Designing a minibinder for an arginine-rich helical surface

The chemical problem at this site on the CGNR zinc finger domain-containing protein from a Gemmatimonadota bacterium is how to grip helices crowded with arginine. Arginine is long, flexible and positively charged. Its tip can pair with a carboxylate or hydrogen-bond to a backbone carbonyl, while its stem offers some nonpolar surface. All structures and binding outcomes here are predictions drawn from modelled interfaces, not measurements.

Target sequence: MPQSQQDIGGVLCVDFANGTDLPEGVDNPAAGRAVARFRVVIHRLLRAEALGEGAADRDLGRLNRILSQGQNHRGVLPAVRGYGWGWIGPAEDLARALWPVAWSAALLLTGPNLARLKCCDGCGRLFVDASRNRSRRWCDMQGCGNRAKVARHRQRVG

Starting minibinder, 63 residues: PENLEEGYTEEDIKELLKKYKEYKDNPGDYEKFLKIFKEEGFVEDEEEFIRLLKALEEYIKNQ

Predicted complex (target, then binder):
């Protein structure tokens, strides 16, 4: 069994939506398709929240179905220090790769970081704004702050 | 996802269209095709399967 991995504040689902974090166990075409389809759902759901539009019922329903599938497979696993939550169950379940992402999304949606979820003005990537007054408008990617400032300037002049 | 092209690659769409033709040629095999689509990762449940079949039909009409 792998060591537990913890997702403080729902960061895993944001990285997943951005395409920068691949779930473990995606090693066949069927699993890859399931992951790709769920990424569309999670990206759409989180973007709608970041823009103040609210998550669509269909996307929440999809998230809740994956959460329901995984809830019987959540368990306590050893960690570097002590224990943490992890996933227990057959490796060949196509949905297994999605369970950590779904739980991450649930943590984000139900926690205080939802108000900090934003869409980067520079590149459109999703991020959680950890700044003191929640005033950050771009992600940590190189150059995104500059691109966002240039884009806003053009709109104001035009 | 209601949009056929969201989350499916062009190769996925080609395979889906091939499987859709096989399904249309074998309408008595509904449960067999539902199982295949789930096992291949194209759908998660029957509701999504039904929506995908409708989306594929609309995709073909618009080609």
């Amino acid at each position: 069994m792998p060591q537990s991995q913890q997702d403080i504040g729902g960061v895993l689902c944001v990285d997943f939506a951005n395409g920068t974090d691949l779930p473990e166990g995606v090693d066949n075409p069927a699993a890859g398709r399931a992951v790709a389809r769920f990424r569309v759902v999670i990206h759409r759901l989180l973007r709608a929240e970041a823009l103040g539009e609210g998550a669509a019922d269909r996307d929440l329903g999809r998230l809740n179905r994956i959460l329901s599938q995984g809830q019987n497979h959540r368990g306590v696993l050893p960690a570097v220090r002590g224990y943490g939550w992890g996933w227990i169950g057959p490796a060949e379940d196509l949905a297994r790769a999605l369970w950590p992402v779904a739980w991450s999304a649930a943590l984000l949606l139900t926690g205080p970081n939802l108000a900090r979820l934003k869409c980067c003005d520079g590149c459109g990537r999703l991020f959680v704004d950890a700044s003191r007054n929640r005033s950050r408008r771009w992600c940590d990617m190189q150059g995104c702050g500059n691109r966002a400032k240039v884009a806003r300037h053009r709109q104001r002049v035009g | 996802p209601e949009n056929l092209e969201e989350g499916y690659t062009e190769e996925d769409i080609k395979e889906l269209l091939k499987k859709y033709k096989e399904y249309k040629d074998n309408p008595g095999d509904y449960e067999k095709f539902l199982k295949i689509f789930k096992e291949e990762g194209f759908v998660e449940d029957e509701e999504e399967f039904i929506r995908l079949l409708k989306a594929l039909e609309e995709y073909i009409k618009n080609q």

At the start, binder E2 pairs with target R58, E6 with target R44, D12 and E40 with target R33, E44 with target R62, D45 with target R65, and E48 with target R37 and R62. Binder Y8 lies against target R37, which also makes backbone hydrogen bonds with the binder loop at G41 and F42. Each candidate below carries one or more swaps in the binder and is compared with its parent, the best design so far.

The predicted effect of K35→Q + E44→H + R51→E is better target engagement. In binder helix 3, R51 sits close to the like charge of target R58, whereas E51 forms salt bridges with target R58 and R62. Loop position 44 trades its bridge to target R62 for packing against target I66 and a hydrogen bond to Q69. Binder E47 also picks up target R65, while E48 lets go of target R62. Position 35 has no steady contact either way. Relief of repulsion is a plausible cause, though no swap is isolated. This candidate becomes the parent.

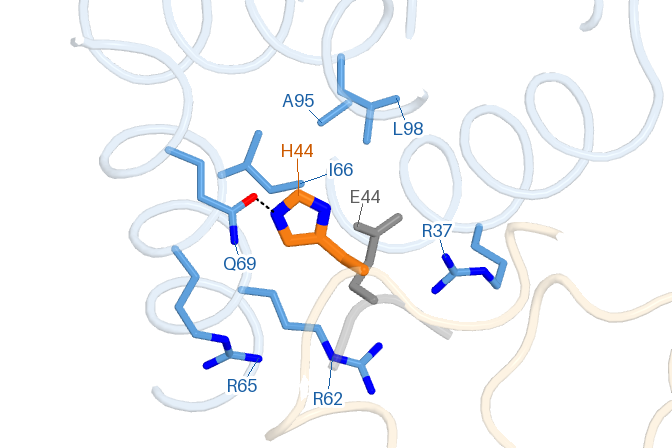
E44→H near target R62, I66 and Q69, with the old side chain gray, the new one orange and target residues blue. Here and below, any dashes link polar atoms that lie close in one sampled model; the discussion ignores those that don't recur across predictions.

With V43→L, predicted binding deteriorates. The loop valine grazes target R37, and leucine makes no steady contact. Binder F42 and E48 lose their bonds to target R37 and H44 its bond to target Q69, although E2 and E6 gain polar contacts. In this parent, the longer side chain may shift how the loop sits.

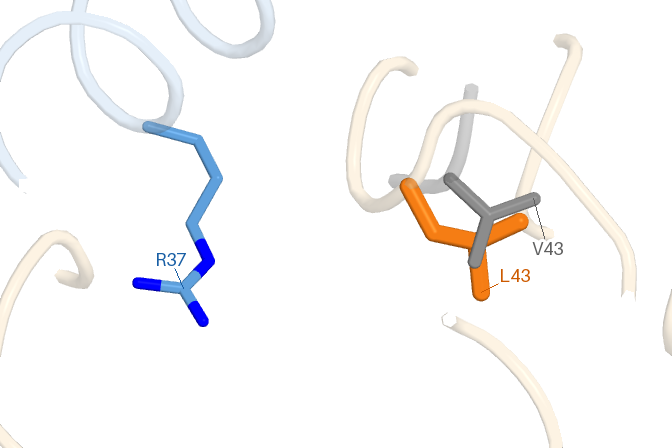
V43→L beside target R37.

For E6→Q + V43→L, expected affinity worsens sharply. In the parent, binder E6 rests against target V40, but the candidate cannot be placed reliably, so its contacts are unknown. Removing an acid near target R44 may add to the cost of the leucine.

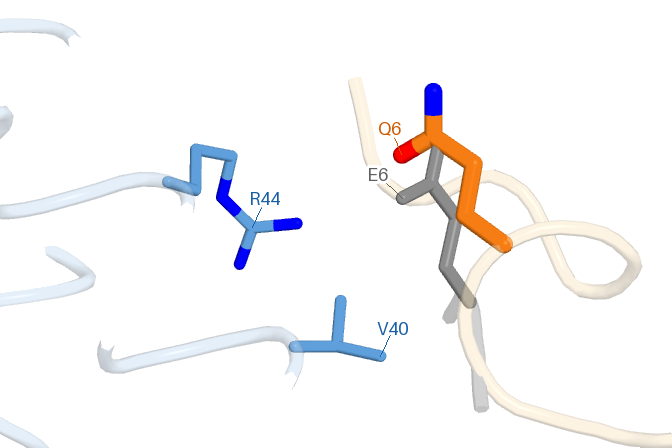
E6→Q with target V40 and R44.

Set against the parent, G7→M is computed to be far worse. The loop glycine only brushes target A36, R37 and V40, and the methionine version has no dependable bound arrangement. Perhaps this parent cannot accommodate the added bulk, but the contacts do not settle it.

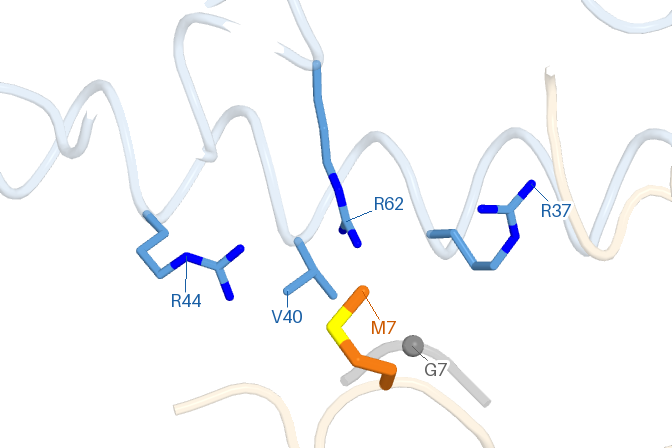
G7→M laid onto the parent's pose, near target R37, V40, R44 and R62.

The binder with F42→L + E47→Y + E51→Q is predicted to fall far short of the parent. It gives up the ring lying against target R33, the acid paired with target R65, and the acid paired with target R58 and R62. No convincing complex emerges, and any of these losses could be responsible.

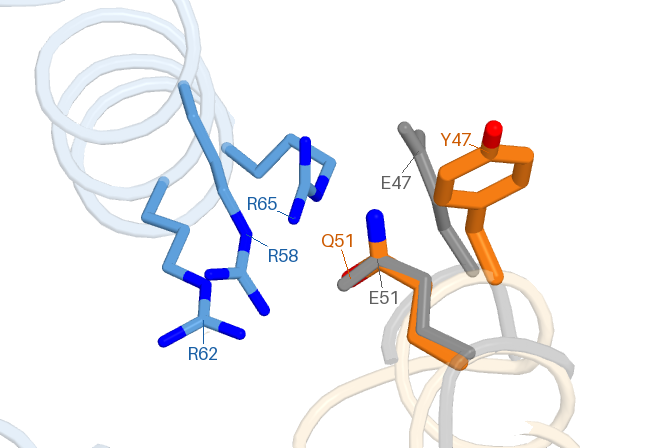
E47→Y and E51→Q overlaid on the parent's pose, with target R58, R62 and R65.

The modelled effect of D12→Q + G41→L is greatly reduced engagement. In the parent, D12 in helix 1 bridges to target R33, and G41 makes a backbone hydrogen bond with target R37. The candidate's placement is uncertain. Glutamine removes a charge and leucine may crowd the loop, but these effects cannot be separated here.

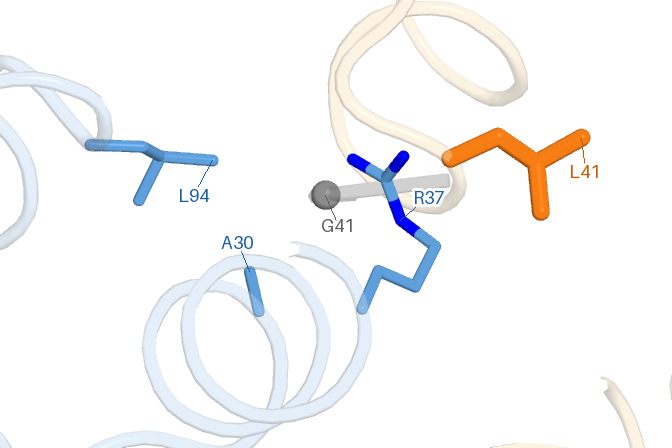
G41→L laid onto the parent's pose, with target A30, R37 and L94.

After F42→W, computed binding declines. Binder F42 packs against target R33 while its backbone bonds to target R37. With tryptophan the binding geometry is unreliable, which suggests that being aromatic is not enough and the larger ring fits poorly.

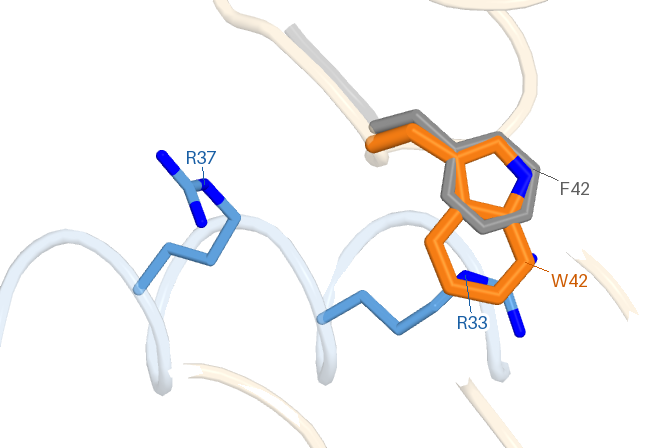
F42→W beside target R33 and R37.

For D12→S, predicted affinity drops steeply. Aspartate both touches target R33 and pairs with its charge, whereas serine is shorter and neutral and yields no trustworthy pose. As a lone swap, this is more direct evidence that the carboxylate matters.

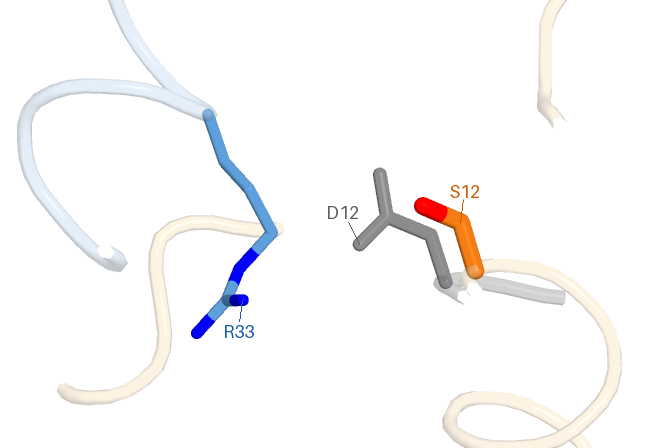
D12→S superimposed on the parent's pose, beside target R33.

Compared with the parent, E40→H is predicted to be about equivalent. This helix 2 position loses its salbridge to target R33 but keeps its backbone hydrogen bond to that residue. The charge here seems dispensable, perhaps because binder D12 already pairs with the same arginine. The parent stays as it is.

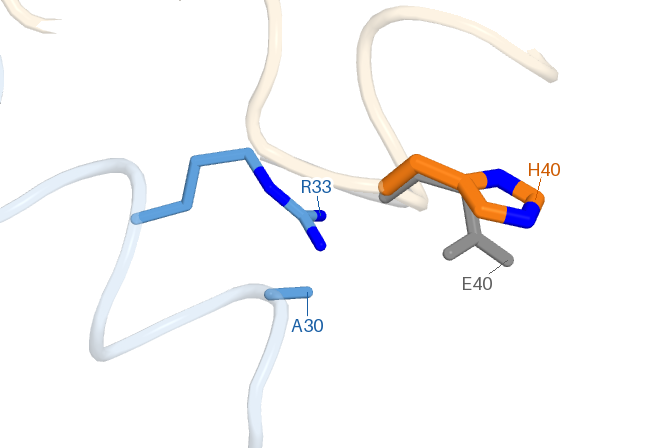
E40→H with target A30 and R33.

The binder with E39→D + D45→T is expected to underperform the parent badly. Binder E39 only skims target A30 and L94, while loop residue D45 bridges to target R65. Losing that charge is the more obvious suspect, but with paired swaps and no reliable complex, it remains a guess.

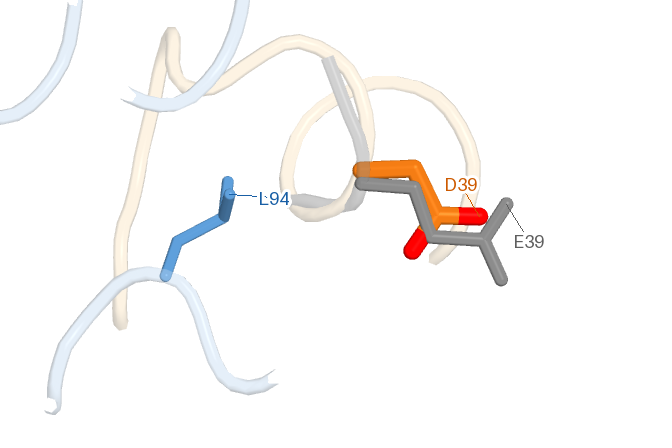
E39→D laid onto the parent's pose, near target L94.

The computed effect of G41→K is much weaker engagement. The parent's backbone bond to target R37 cannot be followed into this candidate, whose position is unresolved. Lysine brings positive charge to a positive surface, but the earlier candidate with neutral leucine here also fares badly, so a need for glycine's small size or backbone freedom would fit both.

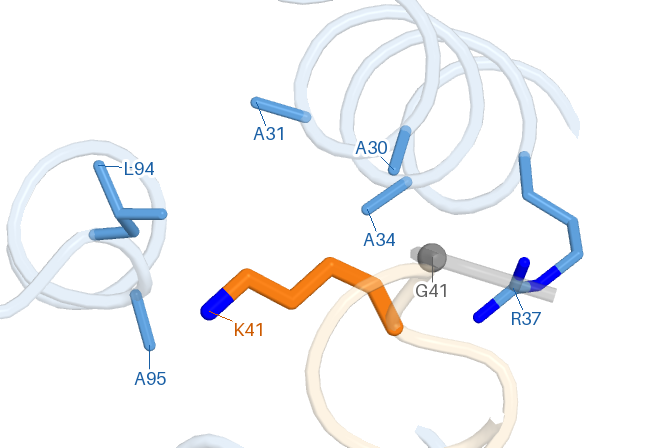
G41→K among target A30, A34, R37, L94 and A95.

With G7→M + V43→L, predicted binding improves greatly. Binder M7 now packs against target R37 and V40, where glycine hardly reached, and L43 grazes target R37 as valine did. Binder E2 gains salt bridges to target R44, R58 and R62, while H44 loses its hydrogen bond to target Q69. Methionine's flexible, nonpolar chain suits a patch of valine and arginine stem. Yet each swap alone is predicted to hurt this same parent, so the gain belongs to the pair. They may settle their loops into a shape that neither supports alone. Both are carried into the new parent.

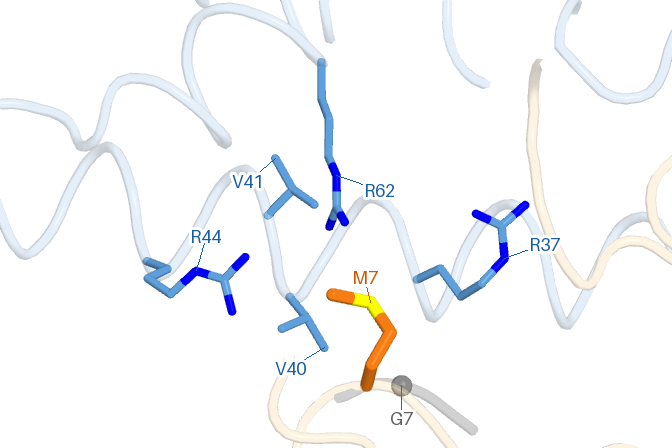
G7→M with target R37, V40, V41, R44 and R62.

For E6→Y + D45→K, modelled affinity worsens severely. In the parent, E6 touches target V40 and bridges to target R44, and D45 packs and pairs with target R65. The candidate finds no well-defined placement. Removing both acids and putting lysine beside an arginine probably spoils the charge match.

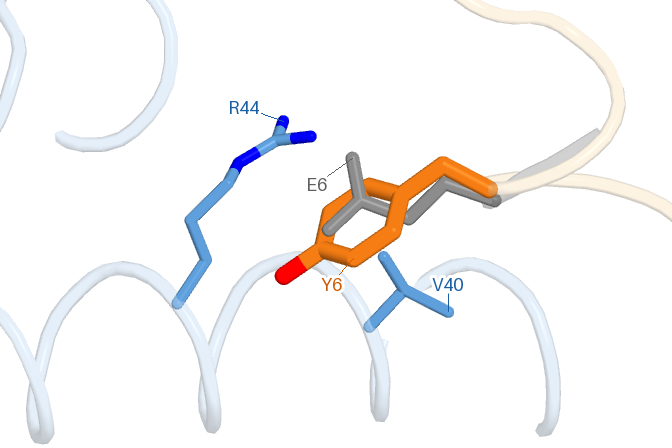
E6→Y overlaid on the parent's pose, with target V40 and R44.

Next to the parent, E15→M comes out about level in predicted binding. This helix 1 glutamate has no steady target contact, and methionine only brushes target R33. The position seems too peripheral to add useful packing, and the swap is not kept.

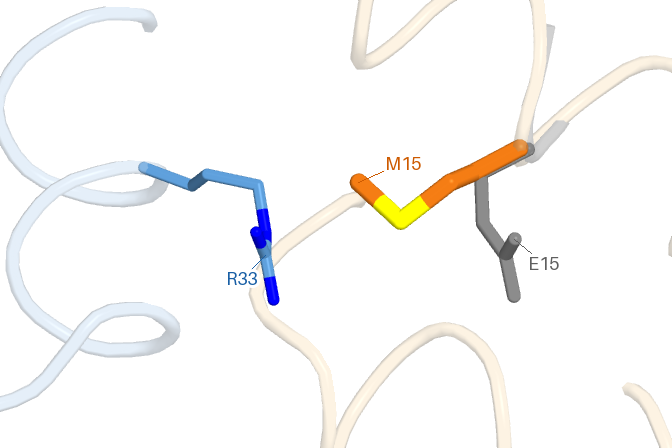
E15→M near target R33.

The binder with L43→W is predicted to bind far more weakly than the parent. Tryptophan, like leucine, makes only glancing contact with target R37. Elsewhere, binder H44 gains packing against target A95, but E51 loses its packing against target R58 and its bridge to R62. The bulky ring may be nudging helix 3 out of position.

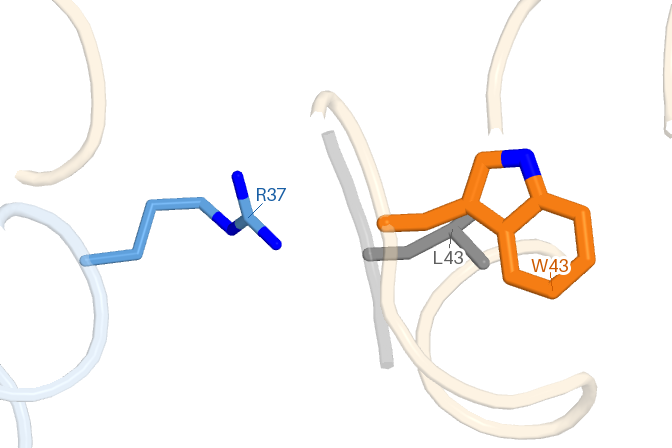
L43→W beside target R37.

The predicted effect of E40→H on the current parent is improved engagement. As before, the salt bridge to target R33 goes and the backbone hydrogen bond stays, but this time binder E48 gains a bridge to target R62. A small adjustment of the interface may explain why a previously neutral swap helps with M7 and L43 present. This candidate becomes the parent.

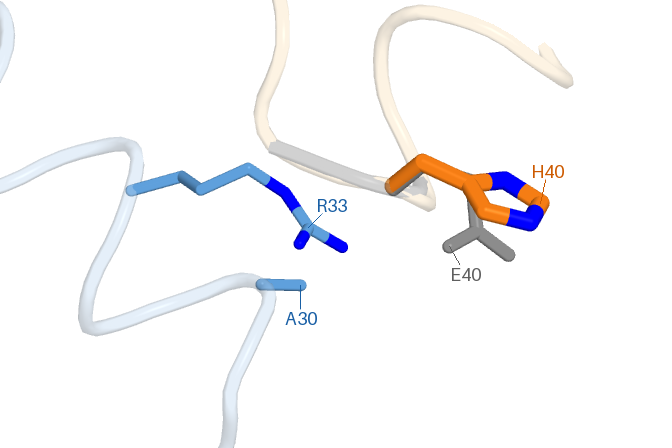
E40→H alongside target A30 and R33.

After E2→R + D12→E, computed binding deteriorates sharply. Binder E2 pairs with target R44, R58 and R62, so an arginine there would face a cluster of like charges. Glutamate at 12 keeps the charge that meets target R33 but changes its reach. Repulsion seems the likelier cause, though the pose is uncertain and neither swap is tested alone.

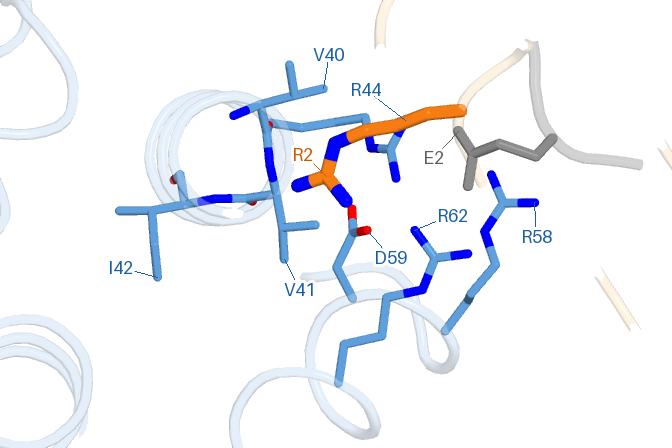
E2→R laid onto the parent's pose, near target R44, R58, D59 and R62.

For H40→K + L43→Y + D45→E, expected affinity is much worse. Locally little changes: K40 keeps the backbone bond to target R33, Y43 grazes target R37, and E45 still pairs with target R65. However, binder F42 loses its bond to target R37, E51 loses its bridge to target R62, and H44 moves from target I66 to Q69, while E2 gains packing against target R58. A large ring at 43 may again disturb the fit, but the added positive charge or longer acid could contribute.

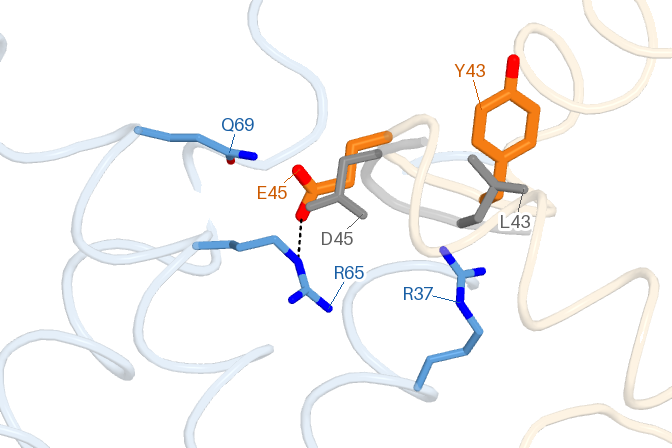
D45→E and L43→Y with target R37, R65 and Q69.

The best design overall carries G7→M + K35→Q + E40→H + V43→L + E44→H + R51→E. It is predicted to bind far better than the start, and its interface is modelled with confidence.

Final sequence: PENLEEMYTEEDIKELLKKYKEYKDNPGDYEKFLQIFKEHGFLHDEEEFIELLKALEEYIKNQ

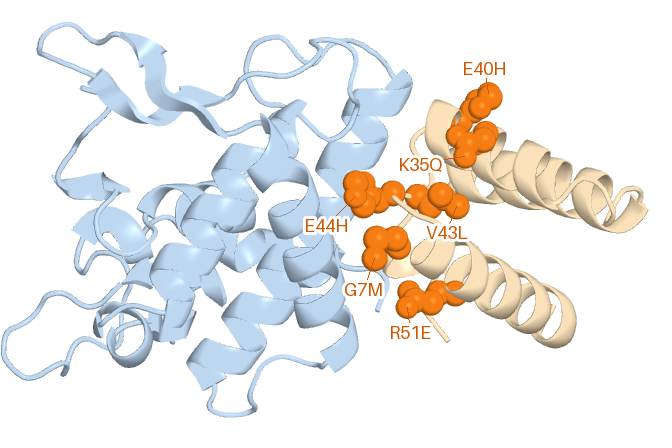
The whole final complex, with the target pale blue, the binder pale orange and side chains that differ from the start as orange spheres.

The predictions favor acids placed where they can meet the target's arginines: binder E2 for target R44, R58 and R62, E6 for target R44, D12 for target R33, D45 and E47 for target R65, E48 for target R37 and R62, and E51 for target R62. Placement seems to matter more than total charge, since serine at binder position 12 is very costly while histidine serves at least as well as glutamate at 40.

They also favor closely fitted packing, with binder M7 against target R37 and V40, Y8 against target R37, F42 against target R33 and H44 against target I66. Methionine at 7 and leucine at 43 help only together. The binder loop that holds target R37 through its backbone does best, among the variants tried, with glycine at 41 and phenylalanine at 42. The changes to avoid are a side chain at 41, a larger ring at 42, bulky aromatics at 43, and positive charge facing the arginines, although the evidence on charge at binder positions 2, 45 and 51 comes from combined swaps.